Researcher: The target is 4-oxalocrotonate tautomerase from Lactonifactor: MPHIIVQMFPGRDEASKKELAEKLAGLTAETLGLSKSAVSVTVEEVAREEWKDRVYRKLLEDKNLLVPPGYEM

The starting minibinder is: GEEEEEESEEELERRRELYRRLIERIAEVLKEFVEEQGETDYEFIAGPGGINVYPGLKVEIVDEELEELRKLQ

A model of the two together, with the target as the first chain:
């Protein structure tokens, strides 16, 4: 069961965040051929001061993140 | 069984294409989202586990099948 975790800076309005979460859920279900009920989405606001520790540090733990532009699949 | 290995290889490639397609579609949604917010100076970093839109937005996909695909590289 796929889970989508969205992390973002605070300050965006709730309608925009909800719309994004709904688009991601529907898109994931459609692409993978699943029911929407099989996809969950979590939206978490992470303060700018916490971003390096909680989000950026994970990027560094993933190999090759020292070449961020053009790192595509 | 005797066909599982052949079907597994074809099924594995199909799943990789599905997840690659999913990443592309998520990237399109994220691009639209940040542009609707008025952002024009952003960097997009896609990896096997998710997409970062620097600064301040990350989408992570947590899925057991996606984890298996990463291990097979």
């Amino acid at each position: 069961m796929p889970h989508i975790i969205v992390q973002m800076f605070p300050g965006r309005d709730e309608a925009s965040k909800k719309e994004l979460a709904e688009k991601l859920a529907g898109l994931t279900a459609e692409t993978l051929g699943l029911s929407k009920s099989a996809v969950s989405v979590t939206v978490e606001e992470v303060a700018r001061e916490e971003w390096k520790d909680r989000v950026y540090r994970k990027l560094l733990e993933d190999k090759n993140l020292l070449v961020p532009p053009g790192y595509e699949m | 069984g005797e066909e599982e290995e052949e079907e597994s290889e074809e099924e594995l490639e199909r799943r990789r294409e599905l997840y690659r397609r999913l990443i592309e579609r998520i990237a399109e949604v994220l691009k639209e989202f940040v542009e609707e917010q008025g952002e024009t100076d952003y960097e997009f970093i896609a990896g096997p586990g998710g997409i970062n839109v620097y600064p301040g937005l990350k989408v992570e996909i947590v899925d057991e099948e996606l984890e298996e695909l990463r291990k097979l590289q």

Modeller: All structures and binding effects here are computed, and only experiments could confirm them.

Researcher: What do G50Y and V62L, in the binder's second and third strands, do?

Modeller: Together they are predicted to boost binding, and both are kept. L62 retains the backbone hydrogen bond to target H3 and the contact with I5, and its longer side chain now also rests against H3. Y50, like the glycine, makes no lasting contact. The added packing may explain the gain, but neither mutation is tested alone.

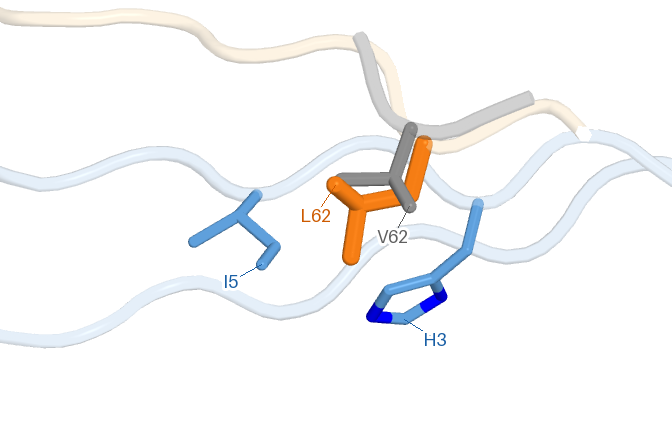
V62L beside target H3 and I5, with the old side chain gray, the new one orange and target residues blue. These views use one predicted model apiece and draw its polar contacts as dashes; only those that persist from model to model count as bonds in the text.

Researcher: What about E60R in the third strand?

Modeller: It comes out level with the best design so far and is not adopted. Arginine brings a positive charge near target K58, but the backbone hydrogen bond to target I5 survives and may matter more.

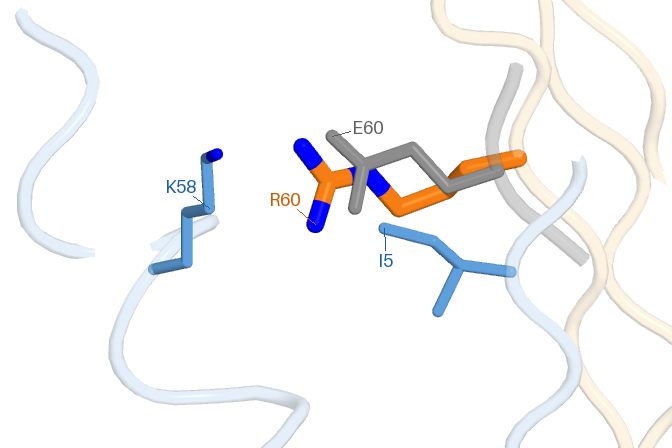
E60R with target I5 and K58.

Researcher: And R70L, in the second helix?

Modeller: This is predicted to be helpful and is carried forward. Neither side chain touches the target consistently. Binder Y54 gains contact with target Y56, but the link to the mutation is unclear.

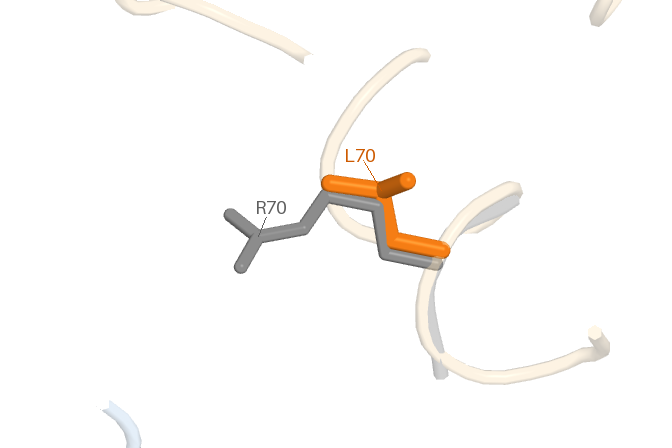
R70L, with the old binder overlaid on the new pose and no target residue near enough to draw.

Researcher: How do Q37T in the first helix and D63M just past the third strand fare?

Modeller: The pair is inferior by the score, so it is dropped. T37 adds a hydrogen bond to target R12, and M63 reaches target L32 as well as P2. However, binder I61 loses its packing against target I4, which may outweigh those additions.

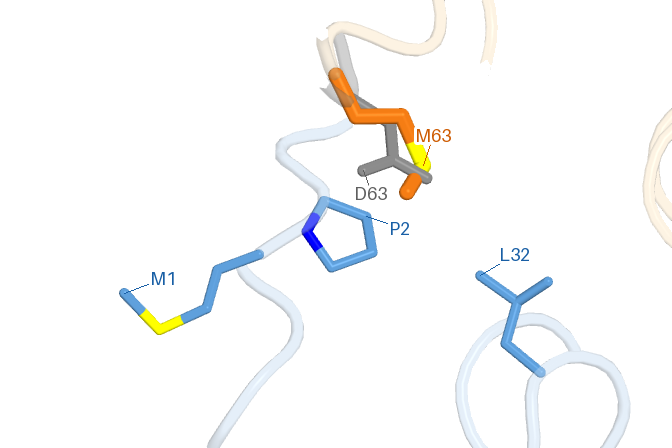
D63M with target M1, P2 and L32.

Researcher: What happens with I61V in the third strand?

Modeller: It is predicted to be harmless but no help, so isoleucine stays. Valine still meets target I4, suggesting that a slightly smaller branched hydrophobic side chain suffices.

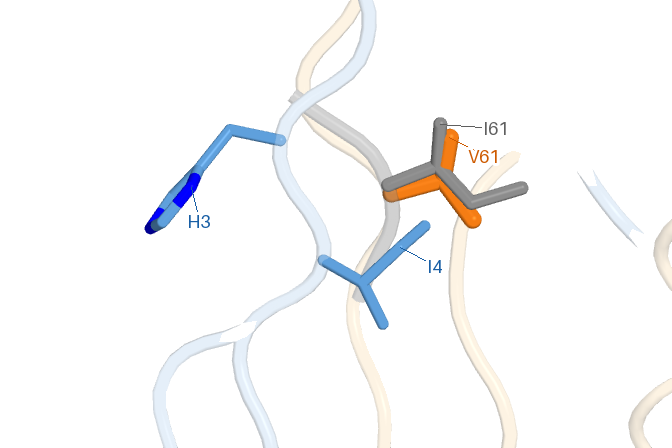
I61V with target H3 and I4.

Researcher: And L30W in the first helix?

Modeller: It falls far behind in the prediction and is discarded. Both side chains only graze target L20, but other contacts shift. Binder V29, N52 and K58 gain partners, while L18 loses target T31 and L32, and Y54 loses target Y56. The bulky ring may disturb how the helix sits.

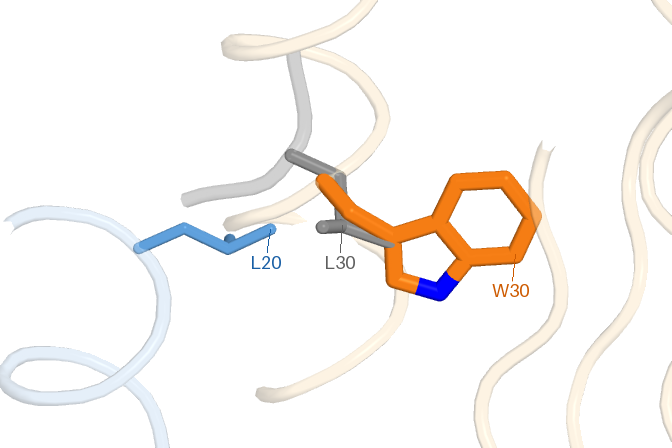
L30W beside target L20.

Researcher: What about L18I in the first helix with N52D in the second strand?

Modeller: This is computed to be favorable and becomes the best design so far. I18 keeps target T31 but gives up L32. D52 accepts a hydrogen bond from target Y71, where asparagine had no stable partner. That bond is a plausible source of the gain, although the mutations are not separated. Meanwhile, binder Y54 leaves target Y56, and binder E60 sits near the similarly charged target D62.

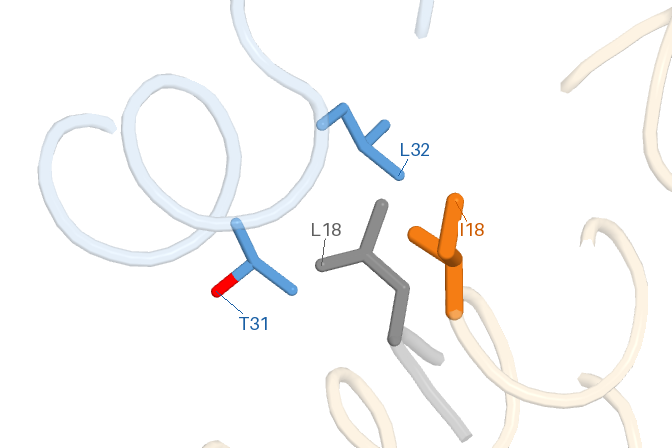
L18I with target T31 and L32.

Researcher: Suppose E60R is combined with E67D and K71R in the second helix?

Modeller: The prediction is essentially unchanged, and none is kept. R60 gives up a salt bridge to target K58 but escapes the repulsion from target D62 and lies against I5 and K58, so the effects may cancel. Binder positions 67 and 71 have no persistent contact before or after.

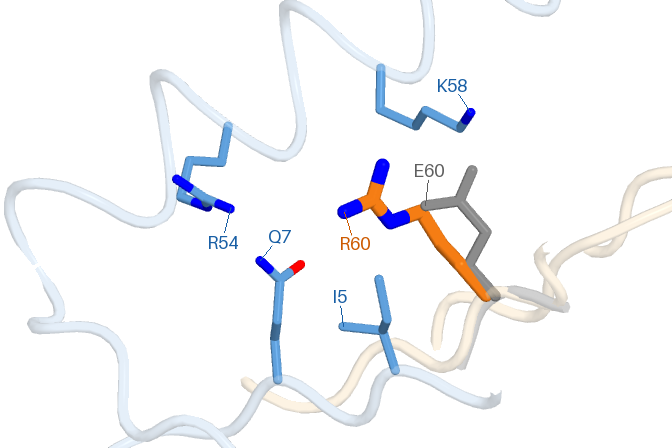
E60R with target I5, Q7, R54 and K58.

Researcher: How about I45V and A46G in the first strand, plus I61S?

Modeller: They are predicted to diminish binding sharply and are set aside. V45 loses isoleucine's contacts with target P69 and Y71. Polar S61 abandons target I4 and merely brushes H3. G46 makes no contact, though glycine can loosen a strand. Lost hydrophobic packing is a likely cause, but no single mutation can be blamed.

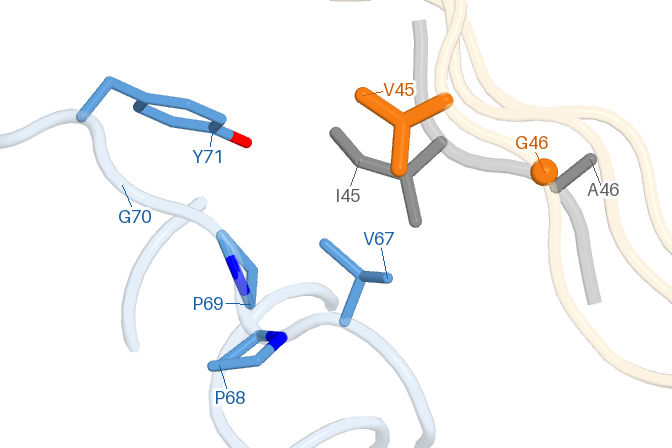
I45V and A46G beside target V67, P68, P69, G70 and Y71.

Researcher: What of R25K in the first helix, G56H in the loop before the third strand, and D63W?

Modeller: This design is far inferior by the score and goes no further. K25 still touches target L27 but loses arginine's salt bridge to E30 and hydrogen bond to T31. H56 forfeits the backbone hydrogen bond to target F9. W63 reaches target L32, while binder Y19 loses that same partner. The missing polar bonds probably contribute.

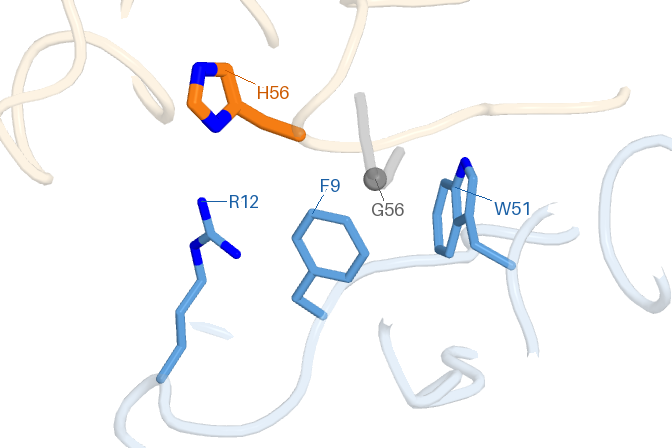
G56H with target F9, R12 and W51.

Researcher: And G56L alone?

Modeller: It is computed to be unfavorable, so glycine remains. The backbone bond to target F9 again disappears, leaving only glancing contacts, and a new salt bridge from binder E39 to target R12 does not compensate. Both replacements break the F9 bond, suggesting that this loop needs glycine's small size or backbone freedom.

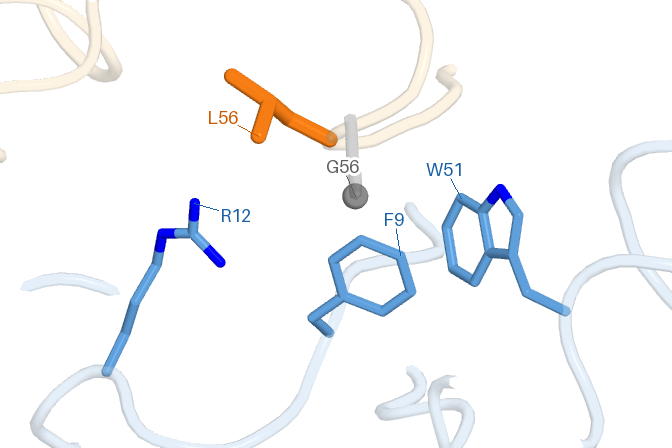
G56L with target F9, R12 and W51.

Researcher: What about V34L in the first helix, with K58L and E60R?

Modeller: The combination comes out ahead in the prediction, and all three are retained. Binder L58 keeps its backbone bond to target Q7 and its contact with V55, and adds L59, a hydrophobic patch that suits leucine. R60 trades the salt bridge with target K58 for one with target D62, previously a source of repulsion. L34 only skims target R12. Binder Q37 moves from R12 to a hydrogen bond with target S16, and E39 pairs with R12, though E36 nears the like charge of target E19. Since E60R gave no gain earlier, any benefit from it may depend on its neighbors.

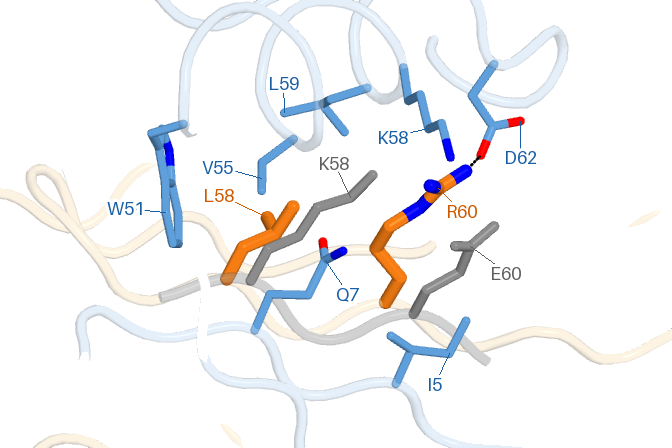
K58L and E60R with target I5, Q7, W51, V55, K58, L59 and D62.

Researcher: How does G47R in the first strand do alongside E67D and K71R?

Modeller: It ties with the best design so far in the prediction and is not taken up. R47 gains contact with target V67 to no evident benefit. D67 hardly reaches target N64, as before, and binder position 71 still has no regular partner.

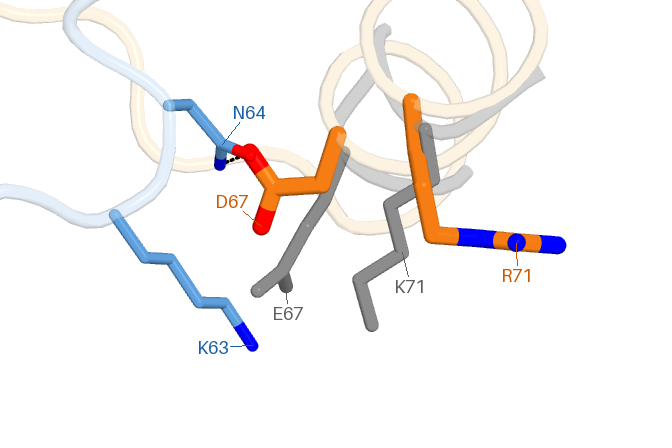
E67D and K71R near target K63 and N64.

Researcher: And Y19L in the first helix, with P48V in the loop after the first strand?

Modeller: They are predicted to be very harmful and are not kept. L19 loses the tyrosine's contact with target L32, and V48 only grazes target L66, where proline sat snugly. Binder I61 also loses target I4. Tyrosine's reach and proline's rigidity may both matter.

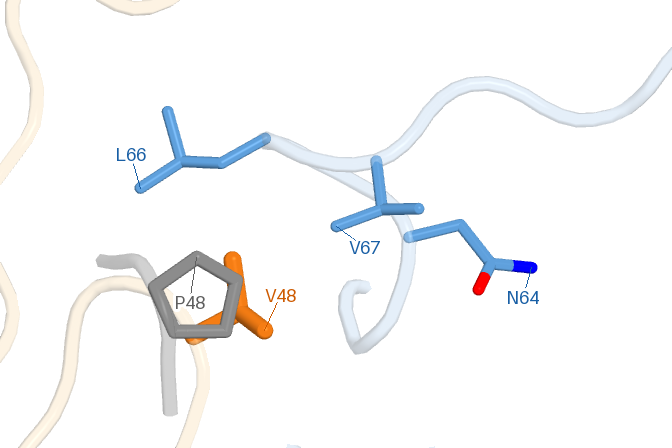
P48V with target N64, L66 and V67.

Researcher: What about Y50P and Y54D in the second strand, plus L70I?

Modeller: This design is computed to be strongly unfavorable and is dropped. In the best design so far, Y50 lies against target L59 and L65 and hydrogen-bonds to the backbone of V67. Proline keeps L59 and touches D62 but loses the rest, and it fits strands poorly. D54 still meets target Y71, without an aromatic ring, and I70 shifts from target L66 to N64. Any of these could contribute.

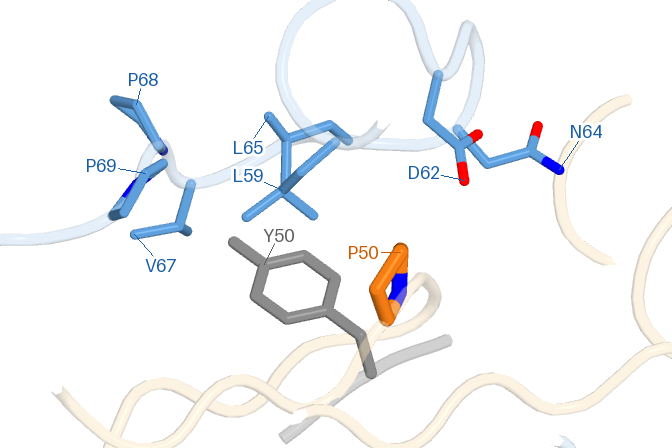
Y50P with target L59, D62, N64, L65, V67, P68 and P69.

Researcher: How do E67H and K71Y fare?

Modeller: They come out behind in the prediction and are left out. H67 now hydrogen-bonds to target N64, and the binder's new Y71 rests against target N64 and L65. Binder R25 loses its packing with target L27, but the contacts do not clearly explain the decline.

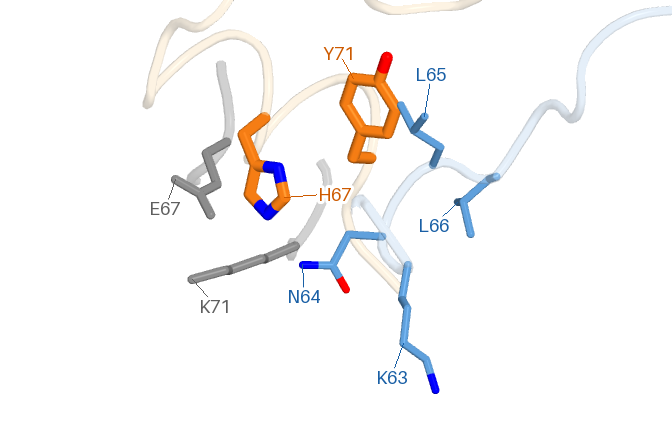
E67H and K71Y with target K63, N64, L65 and L66.

Researcher: And A46V with E67D and K71R?

Modeller: This is neutral by the score, so nothing changes. None of the new side chains holds a contact with the target. Binder D52 gains a hydrogen bond and packing with target Y56, without a computed benefit.

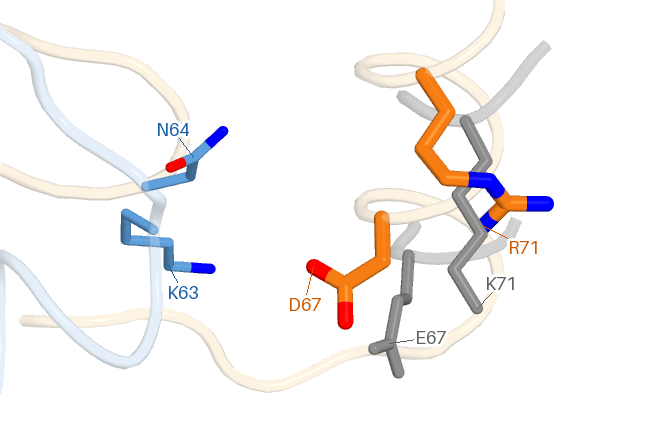
E67D and K71R near target K63 and N64.

Researcher: Which design is best overall?

Modeller: The one carrying L18I, V34L, G50Y, N52D, K58L, E60R, V62L and R70L. It is far superior to the start by the score, and its interface is predicted with confidence.

Its sequence is: GEEEEEESEEELERRREIYRRLIERIAEVLKEFLEEQGETDYEFIAGPGYIDVYPGLLVRILDEELEELLKLQ

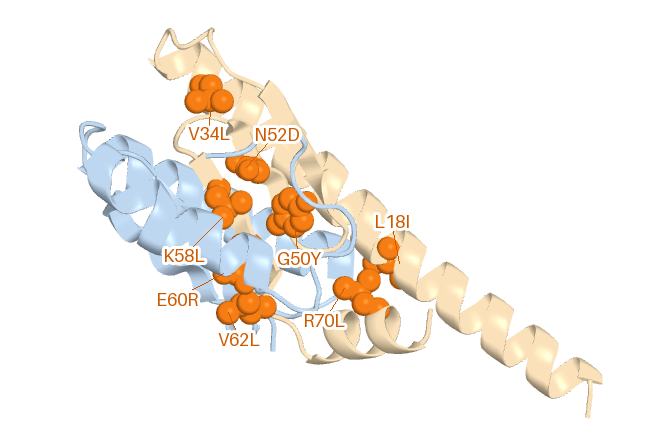
The final complex, with the target pale blue, the binder pale orange and side chains that differ from the start as orange spheres.

Researcher: What does this target want from a binder?

Modeller: The predictions favor a strand paired with the target's first strand, through backbone bonds from binder positions 56, 58, 60 and 62 to target F9, Q7, I5 and H3. They prefer glycine at 56 and hydrophobic side chains at 57, 58, 59, 61 and 62, while 60 accepts either charge.

The favored first helix lays hydrophobic I18, Y19, L22, I26, V29, L30 and F33 along the target's helix, with R25 bonding to target E30 and T31. Binder I45, P48, Y50, Y54 and L70 cover the target's C-terminal region with nonpolar or aromatic surfaces, and D52 hydrogen-bonds to target Y71.

The predictions argue against tryptophan at binder position 30 and bulky side chains at 56. From combined mutations, they also caution against serine at 61, proline at 50 and shortening 19, 25 or 45. Extra contacts from 63, 67 or 71 bring no computed gain in these designs, so preserving the existing packing and backbone bonds appears to matter more.